# Antibody Fv design against a Rhizobium zinc-finger domain-containing protein

Target, a zinc-finger domain-containing protein from an unclassified Rhizobium (residues unprefixed): MLKCEDATKFASDGLERRLNTRETIGLRLHLLACDKCRNFSRQIRMISRMSRSFASGAAEDEAAPD

Starting Fv (heavy chain H:, light chain L:, each numbered sequentially): VH: QVQLVQSGAEVKKPGSSVKVSCKASGGAIKKGLISWVRQAPGQGLEWMGWIFLLLGAENYAQKFQGRVIITADESSNTAYMELNSLKSEDTAVYYCAKSPLTVDSSGYYDLDPPFAIWGQGTMVTVSS VL: DIVLTQTPLSLPVSLGDQASISCRSSQSIVDYYGDDLFHWYLQKPGQSPKLLIYKASNRYSGVPDRFSGSGSGTDFTLKISRVEAEDLGVYFCSQEDDDIVFTFGAGTKLELK

All structures and binding outcomes here are computed predictions, not measurements.

1. L:Y32→N/L:Y33→A/L:D98→P/L:D99→G is disfavored by the calculation, so the starting design remains the parent. In CDR-L1, alanine gives up L:Y33's packing and its hydrogen bonds to target K3 and D6. In CDR-L3, glycine gives up L:D99's hydrogen bonds to T21. Either loss could contribute.

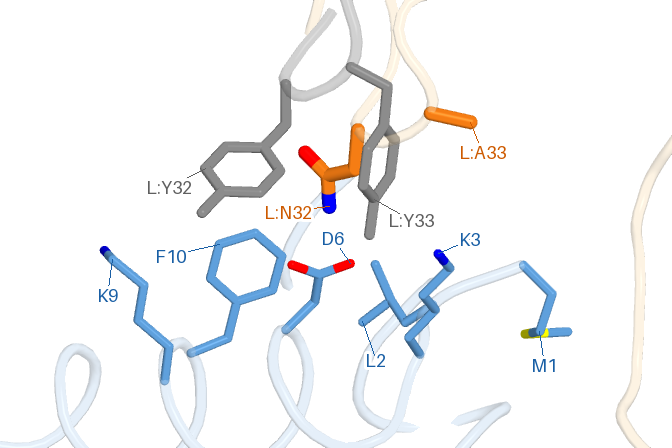
L:Y32→N/L:Y33→A near target L2, K3, D6 and F10, with old side chains gray, new ones orange and target residues blue. These views use one predicted model apiece and draw its polar contacts as dashes; the discussion ignores those that don't recur across predictions.

2. L:D31→Y/L:Y32→I leaves the calculation indifferent and is not kept. The new tyrosine rests against target R22, while isoleucine retains contact with D6 and F10 and adds L2. An aliphatic side chain apparently can serve at L:32 in this setting.

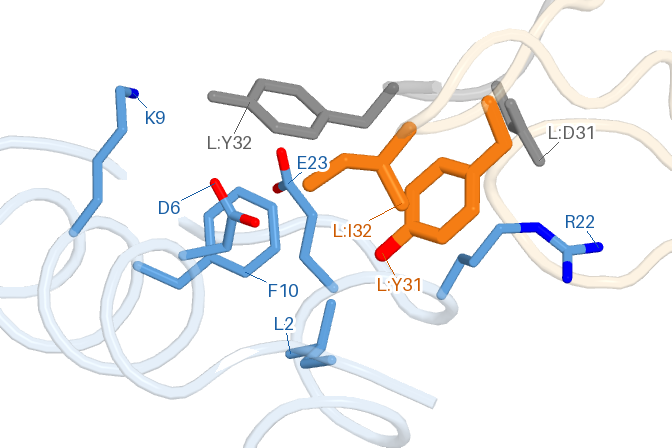
L:D31→Y/L:Y32→I near target L2, D6, F10 and R22.

3. The calculation strongly disfavors H:L55→F/H:L101→I/H:Y108→R/L:D97→E. No reliable binding pose emerges. In the parent, both leucines meet L29 on a target helix, and H:Y108 lies along the target's N-terminus. Reshaping these contacts together may spoil the fit.

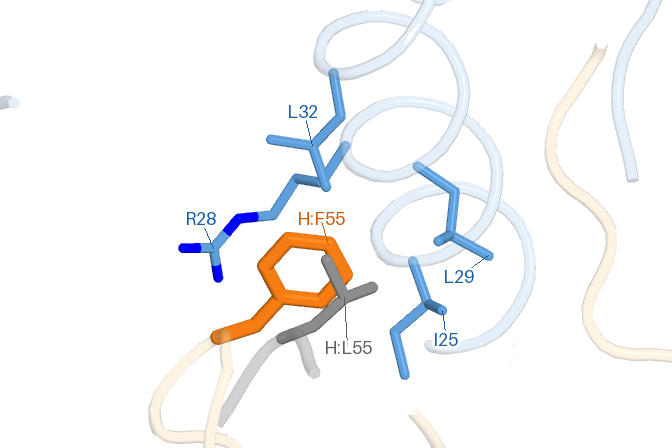
H:L55→F near target I25, R28, L29 and L32.

4. H:L55→F/H:Y108→H/H:Y109→T/L:E96→D is also strongly disfavored, and its placement is uncertain. The edits replace CDR-H3 tyrosines that cover target M1, L29 and A33, and shorten the acid that forms a salt bridge with R22. The individual costs cannot be separated.

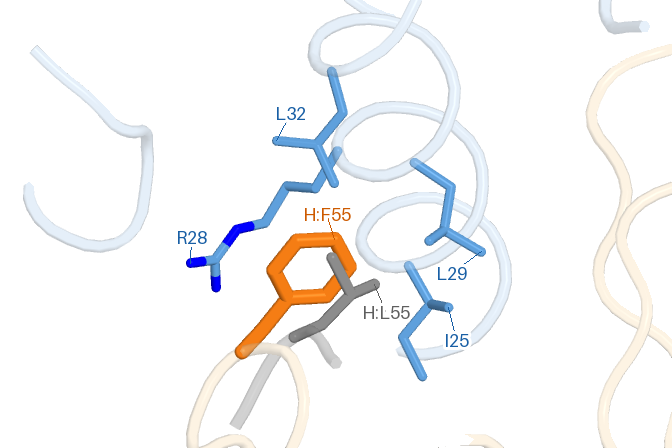
H:L55→F beside target I25, R28, L29 and L32.

5. L:Y32→F/L:Y33→D is favored by the calculation and becomes the parent. Phenylalanine keeps target F10, leaves D6 and reaches L2, R22 and E23. Aspartate only grazes M1 and K3, surrendering the old tyrosine's hydrogen bonds, which are evidently dispensable here. Broader packing by the ring may explain the gain, but neither edit is tested alone.

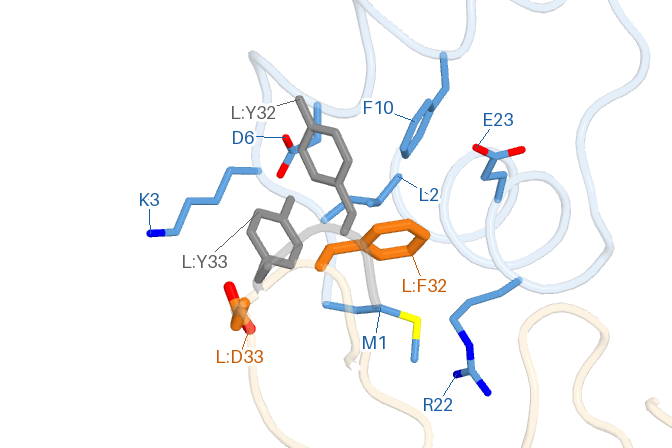
L:Y32→F/L:Y33→D near target L2, K3, D6, F10, R22 and E23.

6. H:P100→R/H:D110→N/L:L37→V/L:D98→N comes out level with the parent, which stands. L:N98 keeps the backbone hydrogen bond to target R22 and adds another bond to it, while the shorter L:V37 draws away from that arginine. These effects may offset each other. Both heavy-chain positions make little or no contact.

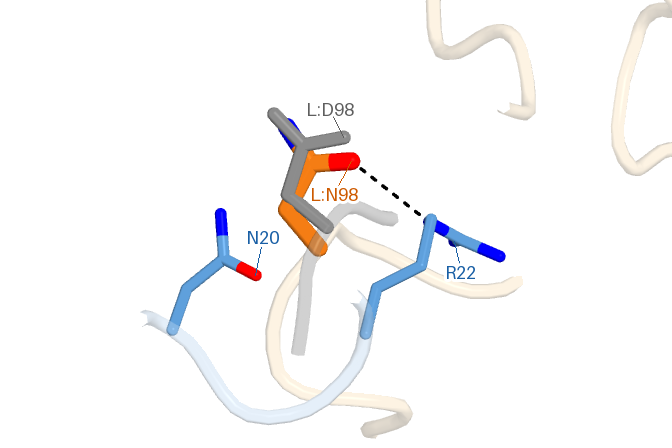
L:D98→N near target N20 and R22.

7. H:Y108→W/L:E96→Q/L:D98→Q/L:D99→S is heavily disfavored, yielding no trustworthy pose. Neutralizing the CDR-L3 acids removes the salt bridge partner of target R22 and alters the side chain that bonds to T21. Tryptophan might also crowd H30 and A33, where the parent's H:Y108 now sits.

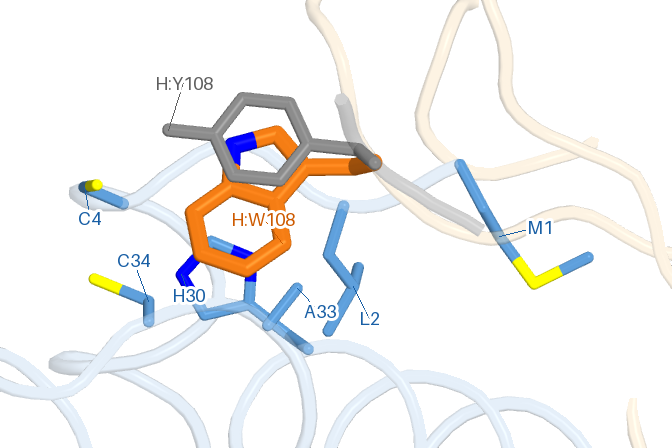
H:Y108→W laid onto the parent's pose, near target M1, H30 and A33.

8. With H:L55→F/L:F32→I/L:D98→W/L:I100→T, the variant is strongly disfavored. In CDR-H2, phenylalanine loses the leucine's contact with target I25 and its backbone hydrogen bond to R28. L:I32 no longer reaches R22 or E23, and L:T100 only brushes T21 and R22. Packing thus seems to erode at several sites, although L:W98 keeps the backbone bond to R22.

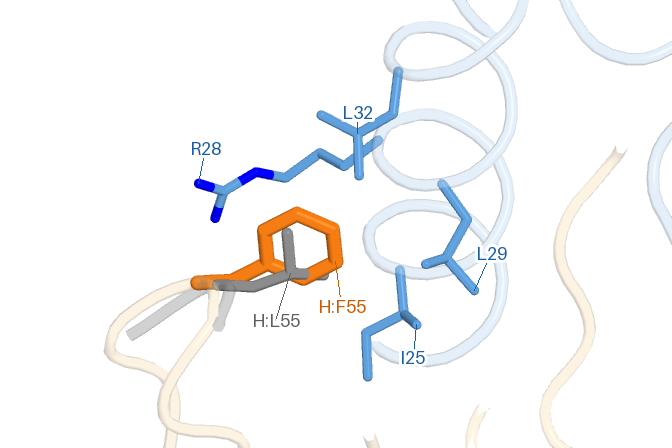
H:L55→F with target I25, R28, L29 and L32.

9. H:K31→Y/H:V103→T/H:P113→A/L:F32→Y is neither favored nor disfavored, and is set aside. The heavy-chain positions have no lasting contact with the target. L:Y32 still lies against L2, F10 and R22, and adds hydrogen bonds to the backbone of R22 and E23. Those bonds may merely repay the cost of taking its hydroxyl out of water.

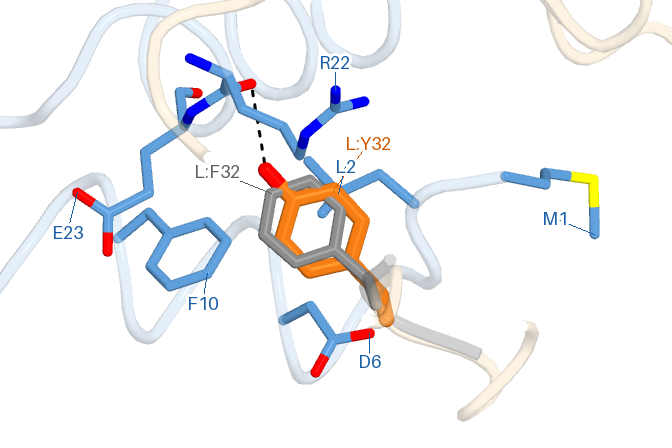
L:F32→Y near target L2, F10, R22 and E23.

10. The calculation has no preference between H:A57→L/H:D110→N and the parent, which stays. Leucine extends from CDR-H2 to target I25, where alanine has no stable contact, and H:110 remains at the fringe of M1. The added hydrophobic contact brings no evident benefit in this pairing.

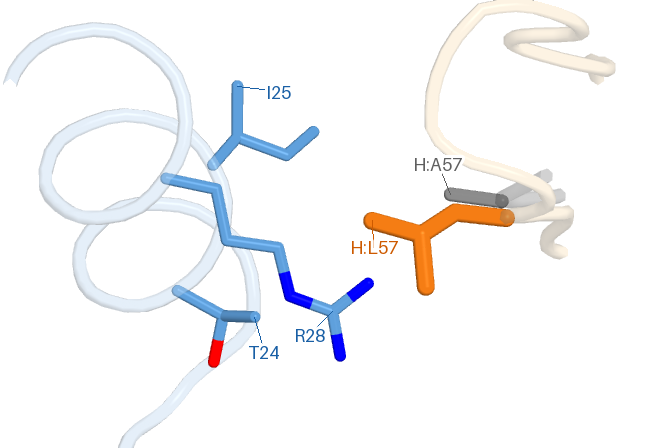
H:A57→L near target T24, I25 and R28.

11. H:D104→L/L:E96→L/L:D98→Y/L:D99→S is strongly disfavored, and the complex cannot be modelled with confidence. H:D104 hardly meets the target in the parent, so suspicion falls on CDR-L3. As in variant 7, that loop loses acids facing T21 and the positively charged R22.

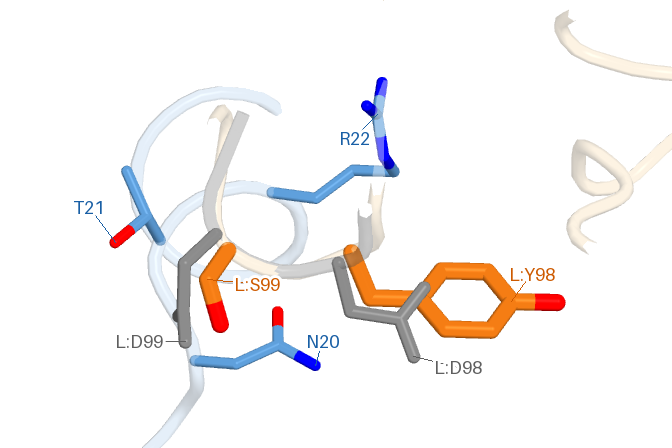
L:D98→Y/L:D99→S laid onto the parent's pose, near target N20, T21 and R22.

12. H:D104→E/L:L37→F/L:E96→K/L:D99→S is disfavored by a wide margin, again without a dependable pose. Lysine puts a positive charge where glutamate pairs with target R22, making repulsion plausible. Phenylalanine adds bulk beside the same arginine, and serine may not reproduce L:D99's bonds to T21.

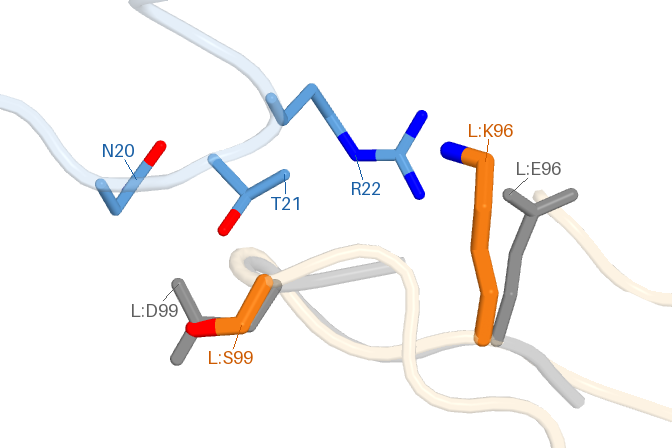
L:E96→K/L:D99→S laid onto the parent's pose, near target N20, T21 and R22.

13. The calculation heavily disfavors H:L55→G/H:Y109→E/L:F32→Y/L:E96→S. It finds no convincing pose. Glycine removes the side chain covering target I25 and L29, glutamate brings charge to the nonpolar patch of L29, L32 and A33, and serine cannot form a salt bridge with R22. L:Y32, tolerated in variant 9, is the least likely cause.

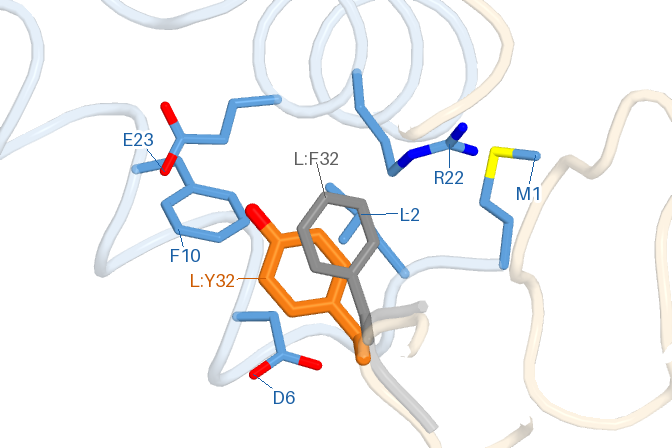
L:F32→Y laid onto the parent's pose, near target L2, F10, R22 and E23.

14. L:F32→H/L:L37→G is strongly disfavored, leaving the binding mode unresolved. Both parent residues lean on target R22. Histidine is more polar than phenylalanine and may suit L2 and F10 poorly, while glycine could loosen CDR-L1 as well as removing a contact.

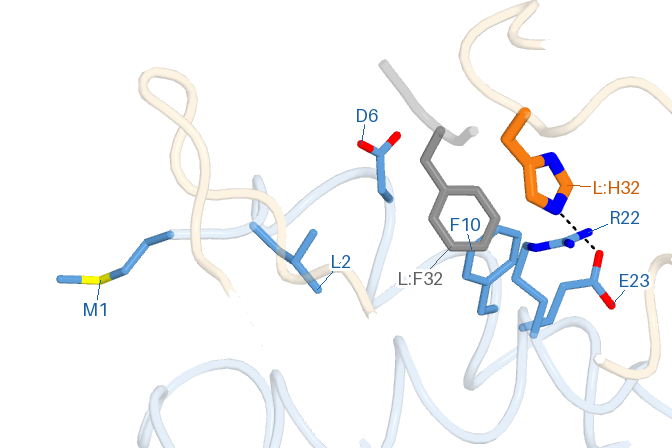
L:F32→H near target L2, F10, R22 and E23.

15. H:K31→R/H:A57→L/H:D104→N/L:L37→A is favored, and all four edits pass into the parent. H:L57 now meets target T24, whereas H:R31 and H:N104 make little or no contact. L:A37 withdraws from R22, whose salt bridge moves from L:E96 to L:D98, and L:D99 trades packing against T21 for a further hydrogen bond. The smaller L:37 may let the arginine settle differently, but no edit can be credited alone.

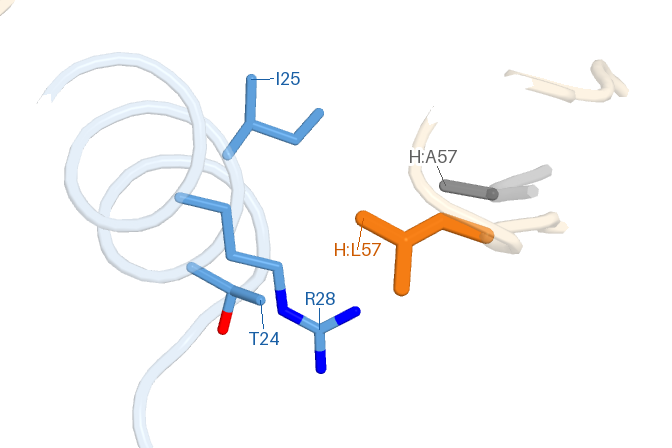
H:A57→L beside target T24, I25 and R28.

16. H:D110→N/H:P114→E makes no appreciable difference to the calculation and is not adopted. H:110 only skims target M1 as either acid or amide, and H:114 stays out of the interface. This fits the unchanged outcome.

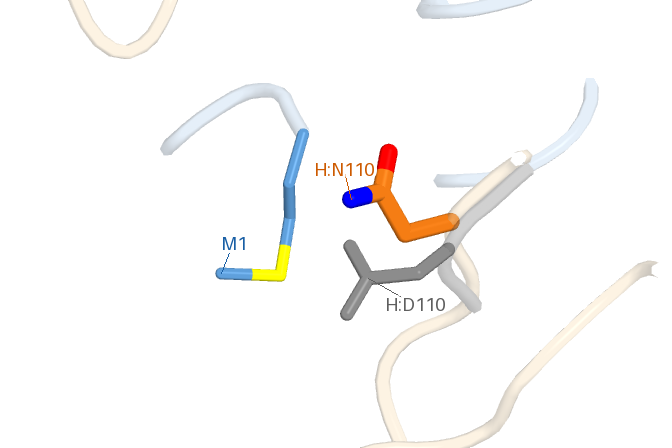
H:D110→N near target M1.

17. For H:V103→T/H:D110→N the result is a tie, and the parent is retained. H:103 has no persistent contact before or after, and H:N110 slips away from target M1. Every variant carrying H:D110→N is neutral, suggesting that this charge matters little.

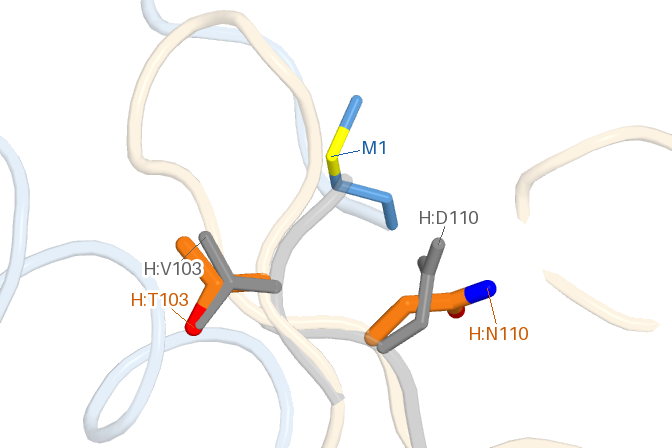
H:V103→T/H:D110→N shown with target M1.

18. H:L57→F/L:F32→K is strongly disfavored by the calculation. Lysine abandons the ring's contacts with target L2, F10, R22 and E23 and scarcely reaches D6. H:F57 spreads over T24, I25 and R28, and the L:E96 salt bridge returns, but H:L55 and L:D99 lose backbone hydrogen bonds. Lost packing at L:32 is a likely cause, though the larger H:57 may share the cost.

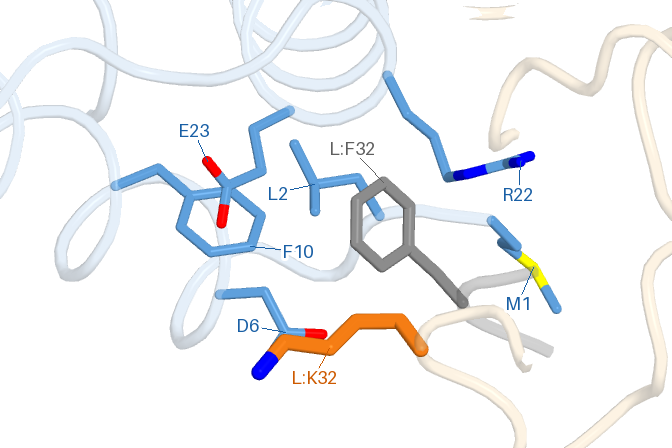
L:F32→K near target L2, D6, F10, R22 and E23.

The best design overall is variant 15: VH: QVQLVQSGAEVKKPGSSVKVSCKASGGAIKRGLISWVRQAPGQGLEWMGWIFLLLGLENYAQKFQGRVIITADESSNTAYMELNSLKSEDTAVYYCAKSPLTVNSSGYYDLDPPFAIWGQGTMVTVSS VL: DIVLTQTPLSLPVSLGDQASISCRSSQSIVDFDGDDAFHWYLQKPGQSPKLLIYKASNRYSGVPDRFSGSGSGTDFTLKISRVEAEDLGVYFCSQEDDDIVFTFGAGTKLELK

It carries H:K31→R/H:A57→L/H:D104→N/L:Y32→F/L:Y33→D/L:L37→A. The calculation favors it over the start, and its predicted interface is moderately confident.

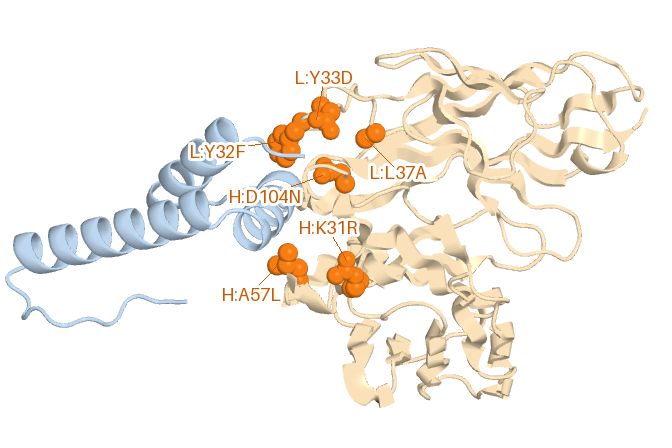
The final complex, with the target pale blue, the binder pale orange and side chains that differ from the start as orange spheres.

Against this target, the predictions favor an acidic CDR-L3 around T21 and R22. L:D97 and L:D98 engage the arginine, L:D99 hydrogen-bonds to the threonine, and L:I100 packs against both. Every variant that edits L:E96 or L:D99 is disfavored, always alongside other edits, so both are best retained even though the final salt bridge comes from L:D98. At L:32, the predictions favor phenylalanine or tyrosine against target L2, F10 and R22. Isoleucine has mixed results there, and asparagine, histidine and lysine appear only in disfavored variants. Nearby, L:37 accepts leucine, valine or alanine, while glycine and phenylalanine occur only in strongly disfavored combinations.

On the heavy chain, the favored designs give the target helix a hydrophobic cover: H:W50, H:F52 and H:L55 on I25, H:L101 on L29, and H:Y108 and H:Y109 around A33. Peripheral positions such as H:31, H:103 and H:110 tolerate the edits tried. The changes to avoid, as far as combined edits can show, are replacing H:L55 with phenylalanine or glycine, replacing those CDR-H3 tyrosines, putting a strongly polar side chain at L:32, and stripping or reversing the negative charge around target R22.